The target is a GIY-YIG nuclease superfamily protein from Candidatus Lokiarchaeota, possibly one domain of the full protein. Its binding site spans a few strands and the neighboring helices, and the binder is a 118-residue nanobody. The structures and binding outcomes described here are all computed, not measured.

Target sequence: MPLYYVYILKCENIKNGNVSLYTGSTQDLMKRFEQHRKGVGGAKYTRGKKLELVYFETHLTRSDVMKREYEIKSYTSSKKWEIVDEFQKKMEDSKSK

Starting nanobody: QVQLQESGGGLVQAGGSLRLSCAASGSITSNSIVGWYRQAPGKEREFVAAIILGRYTIYADSVKGRFTISRDNAKNTVYLQMNSLKPEDTAVYYCAVLIFISLNGLYWGQGTQVTVSS

A model of the two together, with the target as the first chain:
């Protein structure tokens, strides 16, 4: 049974320092991150930018991950940063245990 | 910056076993996805197995029940135990790490050849 990921990249424009959040989904997060760095596979927006993977979650079906991706894409920037910050805090807490 | 070096590949008969190692020269934390990929001649690199956040494991369907990914944090090393090997498992195996909240946090090893003969 395949595993689906919804993820958020923090993207920093090298020339002006502007930061944005990119939301996507994939079945292979490492392959997709590589595509974002190279600007291939429909990832032209992230090409040439400083990239960090700052959030992900897993889903068992394509339908569920597509619904979640759509939901996250509809969030305000502030709301997206909230879920990123909460995820980061959970990751920090897990390290200490 | 993380450097990854695979070892443990070689020639083995079908039904045999091999254990691959991936030694990291930089710190690999629990804030990562660590995995193995493989690439046979003329094919795209394909997913084999991963450890997510130091605990949750996932496997490609083609290797479930035969391969086991594990990690030794003290040695900063990731392993792939491959049992019941088949000729179709023949490939170059690559170790990869994607580190969260790290600039351009994806790193690949150089690969190690695994050849399974009949």
């Amino acid at each position: 049974m395949p595993l689906y990921y919804v993820y958020i990249l923090k993207c920093e424009n090298i020339k002006n320092g502007n930061v944005s959040l990119y939301t996507g989904s994939t079945q292979d997060l490492m392959k997709r991150f590589e595509q974002h760095r190279k600007g291939v596979g429909g990832a032209k927006y992230t090409r040439g930018k400083k990239l960090e993977l700052v959030y992900f979650e897993t889903h068992l079906t394509r339908s569920d991950v597509m619904k979640r991706e759509y939901e996250i894409k509809s969030y305000t920037s502030s709301k997206k940063w909230e879920i990123v910050d909460e995820f980061q805090k959970k990751m920090e807490d897990s390290k200490s245990k | 910056q993380v450097q990854l070096q695979e070892s443990g590949g070689g020639l083995v008969q079908a039904g045999g076993s091999l254990r691959l190692s991936c030694a990291a020269s930089g710190s690999i934390t629990s804030n990562s996805i660590v995995g193995w990929y493989r690439q046979a001649p003329g094919k795209e690199r394909e997913f084999v197995a991963a450890i997510i956040l130091g605990r949750y494991t996932i496997y490609a369907d083609s290797v479930k029940g035969r391969f086991t990914i594990s990690r030794d944090n003290a040695k900063n090393t990731v392993y792939l135990q491959m049992n019941s090997l088949k000729p179709e498992d023949t490939a170059v195996y690559y170790c990869a790490v994607l580190i969260f909240i790290s600039l351009n946090g994806l790193y690949w090893g150089q690969g190690t050849q695994v050849t399974v003969s009949s």

Numbering is sequential along each chain and follows no antibody scheme. In the starting model, CDR3 runs along the target strand bearing Leu51 and Leu53, CDR2 lies by target Leu3, Tyr5 and Phe56, and the framework approaches target Asp28, Met30 and Lys31. Each round edits the nanobody that is the running best at that point.

## Round 1: G35F

With the running best as the baseline, G35F sharply lowers predicted affinity. Binder Gly35, in CDR1, only grazes target Met30, and with phenylalanine there the complex cannot be modeled reliably. A ring probably needs more room than the glycine leaves.

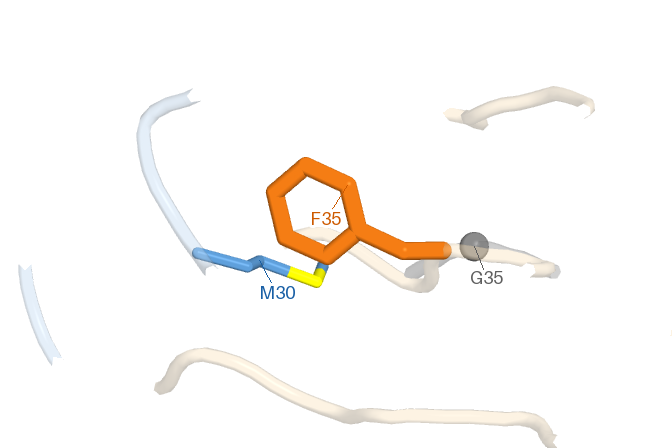
G35F overlaid on the earlier pose near target Met30, with the old side chain gray, the new one orange and target residues blue. Throughout, dashed lines are the polar contacts of just the one model drawn; the text goes by what most predictions agree on, which may be fewer bonds.

## Round 2: I33W and L53V

The binder bearing I33W and L53V is predicted to fall far short of the running best. Binder Ile33 (CDR1) rests against target Met30, and binder Leu53 (CDR2) against target Phe56 and Met91. The variant has no dependable binding mode, which could reflect crowding by tryptophan, the shorter reach of valine, or both.

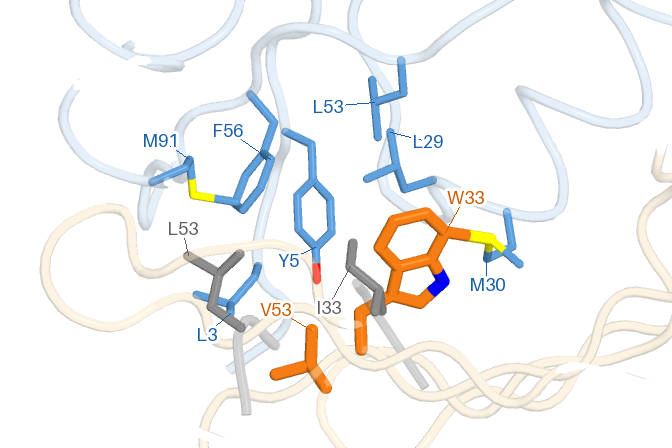
I33W and L53V with target Met30, Phe56 and Met91.

## Round 3: G35L and G105I

Modeling suggests that, upon G35L and G105I, the binder loses much of its affinity. Binder Gly35 and Gly105 (CDR3) lie at the fringes of target Met30 and Phe33, respectively. Branched side chains might fill such gaps, but no convincing complex emerges, so space may be tight at one or both positions.

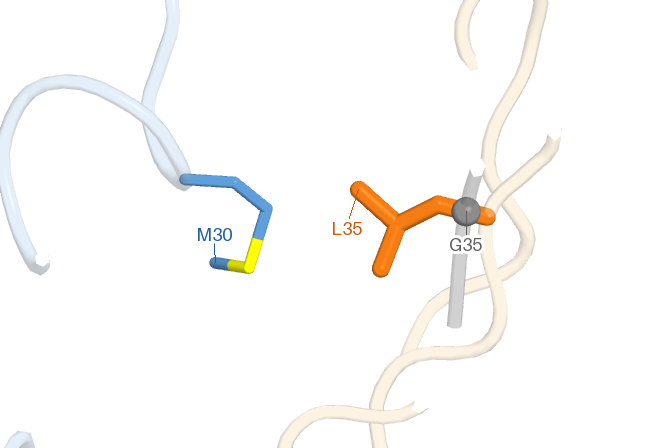
G35L beside target Met30.

## Round 4: F100H and L106R

As a variant of the running best, F100H with L106R is a much weaker predicted binder. In CDR3, Phe100 covers target Leu53 and Phe56, while Leu106 lies across target Met30, Phe33, Glu34 and Arg37. Both edits bring polar groups to largely hydrophobic contacts, which may explain why the variant's placement is uncertain.

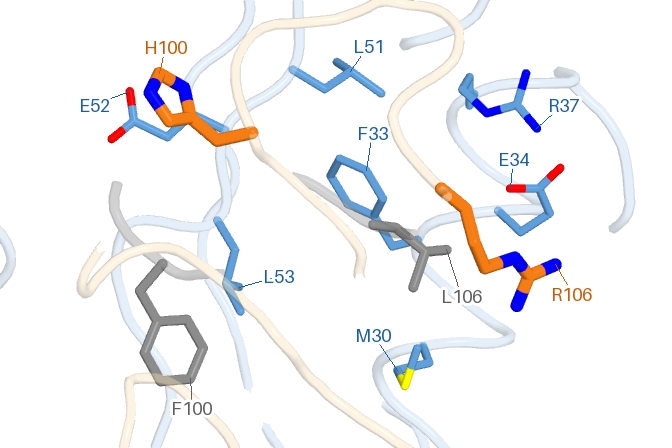
L106R and F100H with target Met30, Phe33, Glu34, Arg37 and Leu53.

## Round 5: F100W and G105A

F100W and G105A on the binder send predicted binding far below the running best. The edits enlarge the ring facing target Leu53 and Phe56 and add a methyl group near target Phe33. The resulting model is too uncertain to show whether either addition is accommodated.

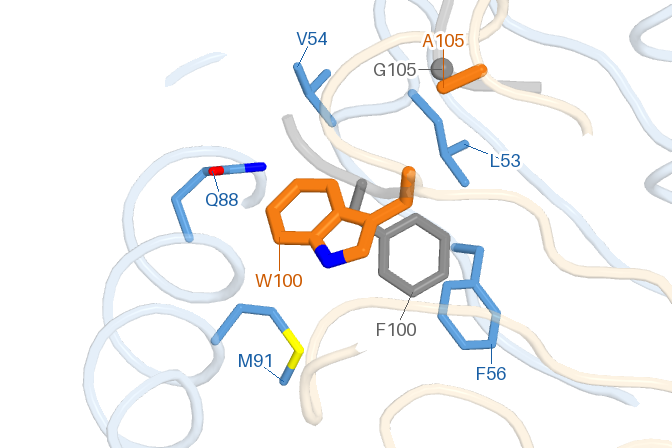
F100W and G105A with target Leu53, Val54, Phe56, Gln88 and Met91.

## Round 6: L98D

The binder is changed by L98D, and severe impairment of binding is predicted. Binder Leu98, in CDR3, occupies a hydrophobic patch formed by target Leu29, Met30, Phe33 and Leu53. Aspartate yields no reliable complex, plausibly because burying a carboxylate there strips it of water without supplying a partner.

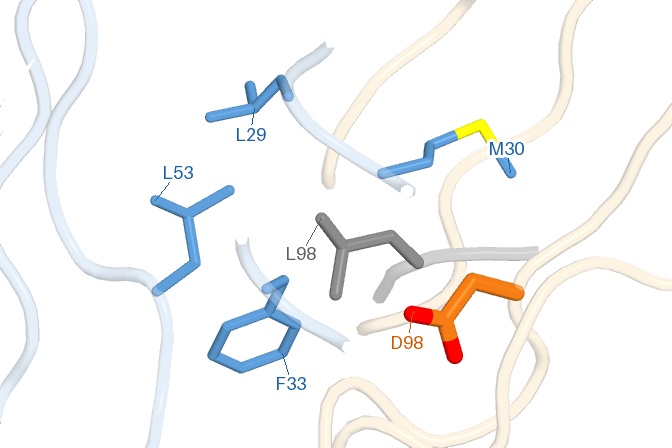
L98D among target Leu29, Met30, Phe33 and Leu53.

## Round 7: L53M

L53M keeps predicted affinity at about the level of the running best. Binder Met53 touches target Phe56 and Met91, just as the leucine does. One flexible hydrophobic side chain appears to substitute for another without benefit, and leucine is retained.

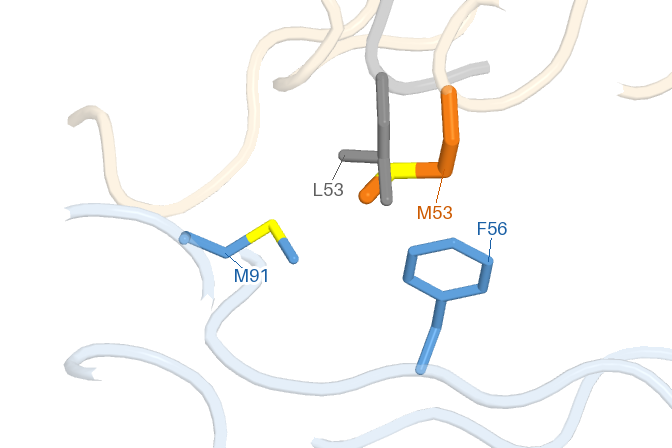
L53M against target Phe56 and Met91.

## Round 8: F100H and I101L

The binder bearing F100H and I101L underperforms the running best by a wide margin in the predictions. Binder Ile101 forms a main-chain hydrogen bond with target Leu53 and contacts target Gln88, but the variant cannot be placed with confidence. Histidine at binder position 100 is shared with round 4, which casts suspicion on it without isolating its effect.

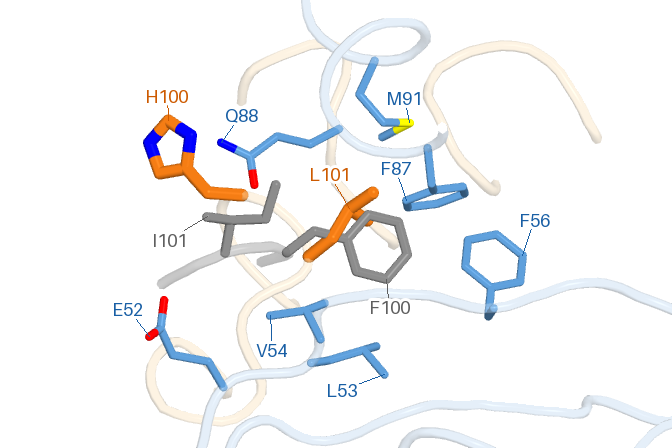
I101L and F100H overlaid on the earlier pose, with target Leu53, Phe56 and Gln88.

## Round 9: S30N and F100W

Modeling suggests that the binder loses affinity upon S30N and F100W. Binder position 30, in CDR1, makes no lasting target contact with either residue. Binder Trp100 keeps target Leu53, gives up Phe56, reaches Val54, Phe87, Gln88 and Met91, and hydrogen-bonds to the Val54 backbone. Wider contact evidently does not ensure a better outcome, and the loss of Phe56 may matter. Because this variant keeps a defined pose, G105A may have contributed to the larger loss in round 5.

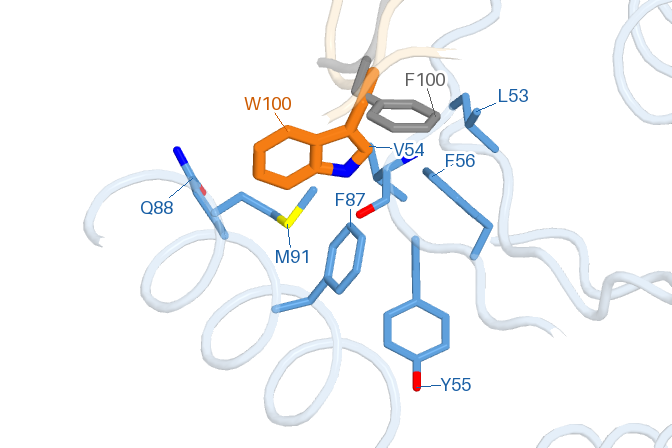
F100W with target Leu53, Val54, Phe56, Phe87, Gln88 and Met91.

## Round 10: I52Y

The I52Y variant is a weaker predicted binder than the running best. Binder Ile52, in CDR2, nestles against target Tyr5 and Phe56, whereas tyrosine lies against target Leu3 and Thr58. A new contact between binder Thr29 and target Lys95 apparently does not compensate for leaving the aromatic pair.

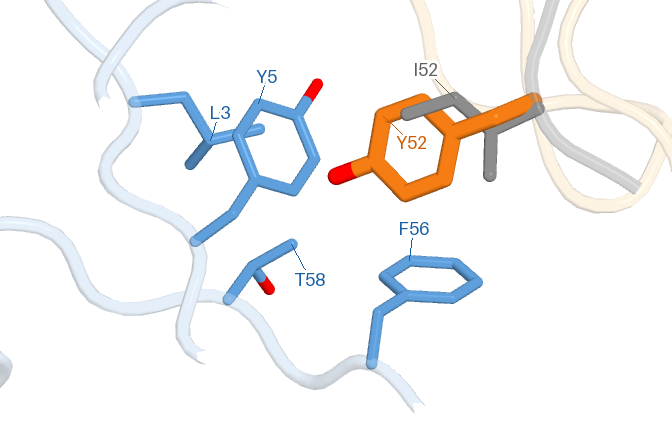
I52Y with target Leu3, Tyr5, Phe56 and Thr58.

## Round 11: L103V

L103V on the binder moves predicted binding above the running best and is carried forward. Both leucine and valine at this CDR3 position contact target Lys50. Elsewhere, binder Arg45 gains a salt bridge with target Glu34, and binder Asn104 adds a hydrogen bond to the backbone of target Leu51. Valine favors extended backbones and may help the loop settle along the target strand.

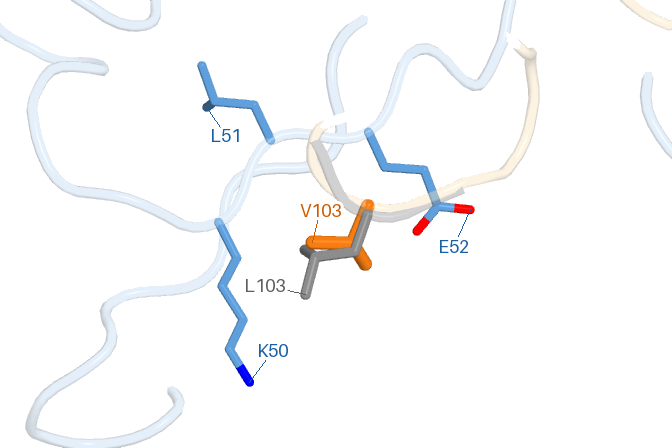
L103V beside target Lys50, Leu51 and Glu52.

## Round 12: Y59F and F100L

The binder is changed by Y59F and F100L. Enhanced binding is predicted, and both edits join the running best. Binder Leu100 preserves the contacts with target Leu53 and Phe56 and adds Phe87, while binder Ile33 now also reaches target Phe56. Leucine may fit among these rings more comfortably than phenylalanine. Binder position 59, in CDR2, has no persistent target contact before or after, although an indirect contribution cannot be excluded.

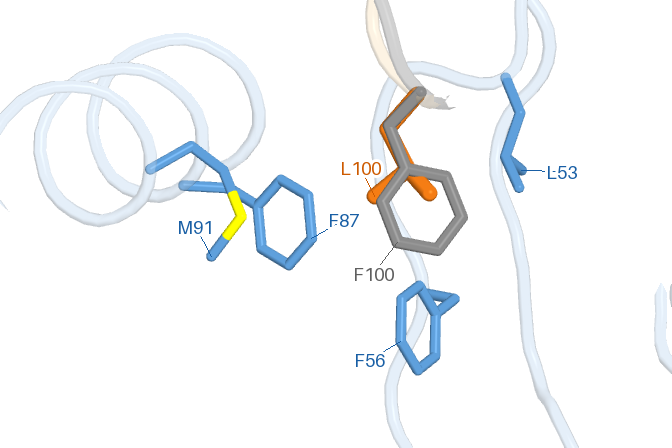
F100L with target Leu53, Phe56, Phe87 and Met91.

## Round 13: I33V and L106A

Relative to the running best, I33V with L106A greatly lowers predicted affinity. The edits trim binder Ile33, which bridges target Met30 and Phe56, and binder Leu106, which spans target Met30 to Arg37. No trustworthy pose remains, consistent with too little hydrophobic surface being left around target Met30.

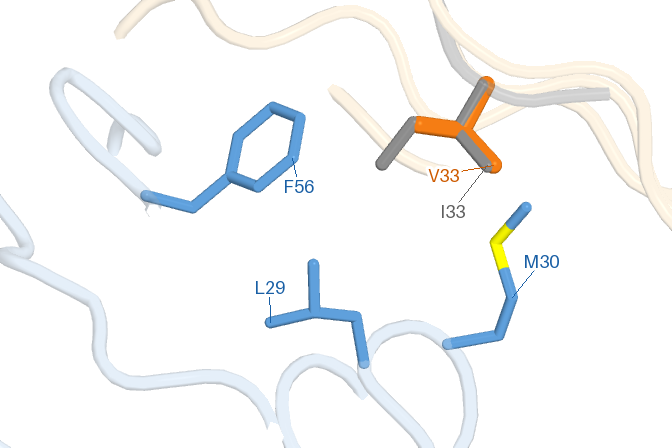
I33V overlaid on the earlier pose, with target Leu29, Met30 and Phe56.

## Round 14: I58F and N104Y

The binder bearing I58F and N104Y is expected to perform far worse than the running best. Binder Ile58 (CDR2) contacts target Leu3, and binder Asn104 touches target Arg37 while bonding to the Leu51 backbone. The variant's binding mode is unresolved. Either ring could be too bulky, and tyrosine also removes the compact amide beside the strand.

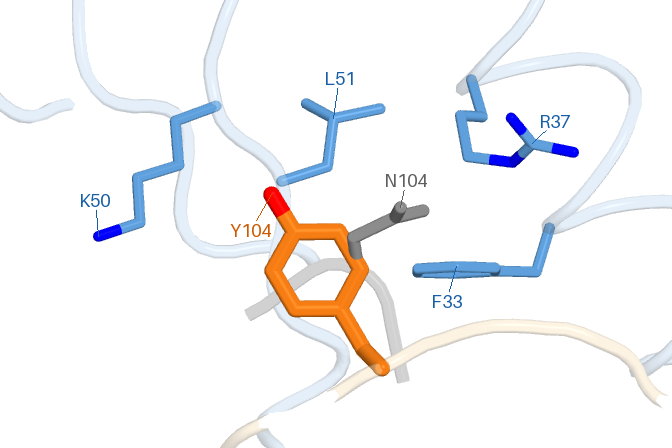
N104Y with target Phe33, Arg37, Lys50 and Leu51.

## Round 15: L53R and A96Q

Upon L53R and A96Q, the binder loses a large part of its modeled affinity. Arginine brings charge to the contact with target Phe56 and Met91, and glutamine replaces a small CDR3 residue lying against target Met30. Either could disturb a nonpolar surface, but the complex is too poorly defined to tell them apart.

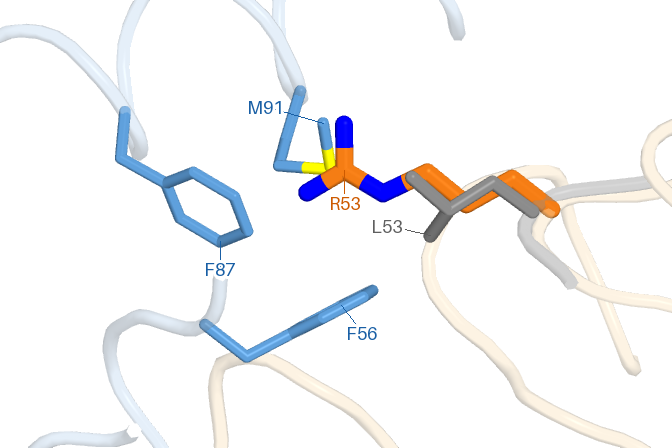
L53R overlaid on the earlier pose, with target Phe56, Phe87 and Met91.

## Round 16: L98I

As a variant of the running best, L98I is predicted to bind more weakly. Binder Ile98 meets the same target residues as leucine, namely Leu29, Met30, Phe33 and Leu53, and binder Trp108 gains contact with target Glu34. These contacts do not explain the loss, though branching nearer the backbone may suit the patch less well.

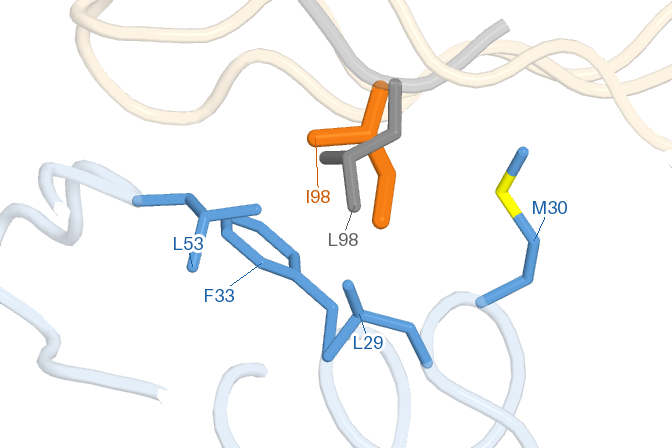
L98I among target Leu29, Met30, Phe33 and Leu53.

## Round 17: Y56R and I101F

Y56R and I101F on the binder raise predicted binding above the running best, and both are kept. In CDR2, Tyr56 has no stable target contact, whereas Arg56 lies along target Leu3 and hydrogen-bonds to Thr58. Binder Phe101 retains the main-chain bond to target Leu53 and the contact with Gln88, exchanging Met91 for Val54 and Phe87. Both the new polar link and the aromatic contact could contribute.

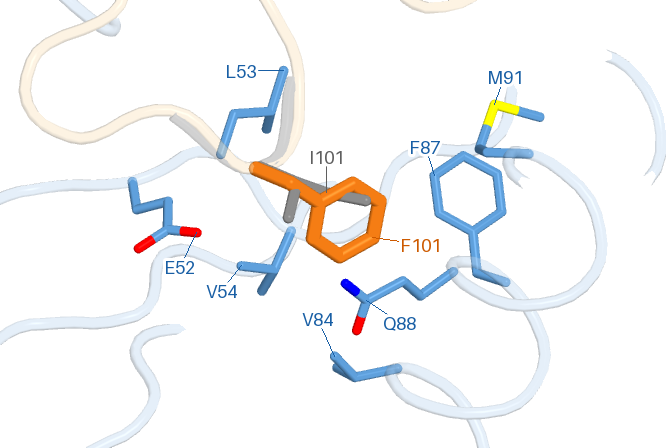
I101F with target Leu53, Val54, Phe87, Gln88 and Met91.

## Round 18: F101L and L106P

The binder is changed by F101L and L106P, and a marked impairment of binding is predicted. Binder Leu101 loses target Phe87, and binder Pro106 keeps target Phe33 and Glu34 but loses Met30 and Arg37. Binder Asn104 also lets go of target Leu51, while the backbones of binder Val103 and Gly105 bond to target Arg37. Proline may reshape the loop and weaken its strand pairing, although its effect is not isolated.

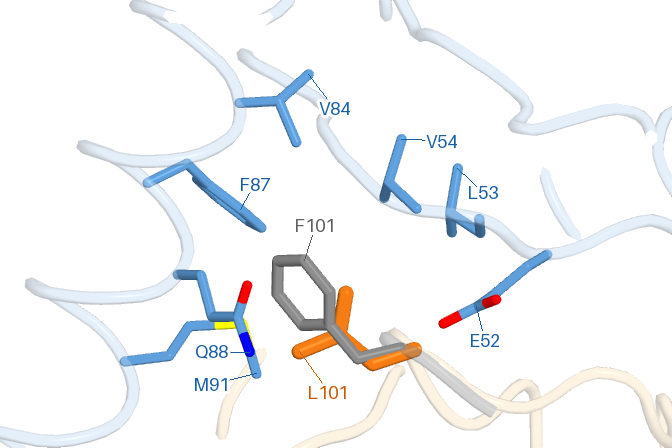
F101L with target Leu53, Val54, Phe87 and Gln88.

## Round 19: V97I and L98W

Against the running best, V97I with L98W steeply lowers predicted affinity. Binder position 97, in CDR3, only brushes target Met30 with either residue. Binder Trp98 keeps the leucine's partners and extends to target Leu9. Since no listed contact is lost, the cause is unclear, but the large ring may strain the fit.

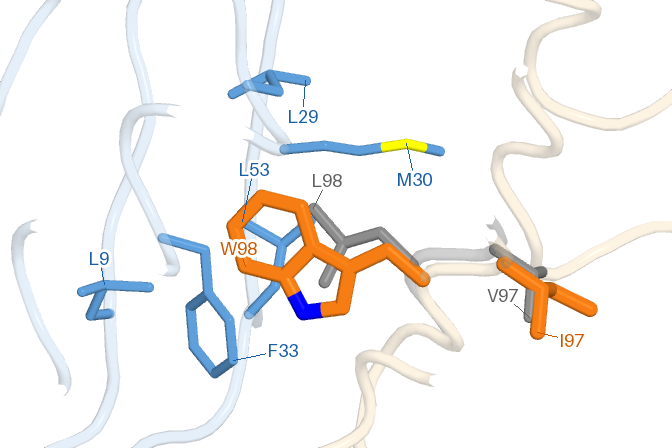
L98W and V97I with target Leu9, Leu29, Met30, Phe33 and Leu53.

## The resulting design

The best design overall is that of round 17, which carries Y56R, Y59F, F100L, I101F and L103V. Its interface is modeled with confidence, and its predicted binding is far better than that of the starting nanobody.

Final nanobody: QVQLQESGGGLVQAGGSLRLSCAASGSITSNSIVGWYRQAPGKEREFVAAIILGRRTIFADSVKGRFTISRDNAKNTVYLQMNSLKPEDTAVYYCAVLILFSVNGLYWGQGTQVTVSS

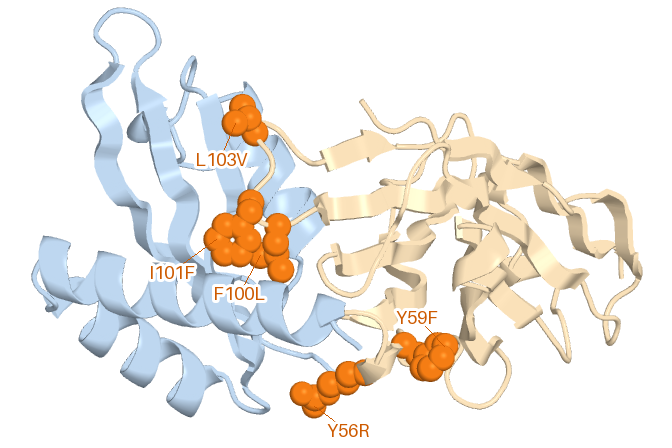
The whole final complex, with the target pale blue, the binder pale orange and side chains that differ from the start as orange spheres.

## What the target wants

The predictions favor a hydrophobic center built from medium-sized aliphatic side chains. Binder Leu98 sits against target Leu29, Met30, Phe33 and Leu53, where even isoleucine does worse. Binder Leu106 and Ile33 flank target Met30, which framework Tyr37 also touches while hydrogen-bonding to target Asp28. Target Phe56 is surrounded by binder Ile33, Ile52, Leu100 and Leu53, the last of which can equally be methionine.

Along the target strand, the models favor main-chain pairing of binder Phe101 with target Leu53 and of binder Asn104 with target Leu51, with valine at binder position 103. At the edges, they accept an aromatic ring at binder position 101 near target Phe87, isoleucine at 58 beside target Leu3, and arginine at 56 reaching target Thr58. Support for binder Arg56, Phe59, Leu100 and Phe101 comes from paired edits only.

The predictions disfavor charge at binder position 98, tyrosine at 52 and phenylalanine at 35. Less certainly, because the edits come in pairs, they also disfavor enlarging binder Gly105, replacing Leu106 or Asn104, and putting polar residues or tryptophan into the hydrophobic center. Throughout, a close fit that preserves the strand pairing appears to count for more than added bulk.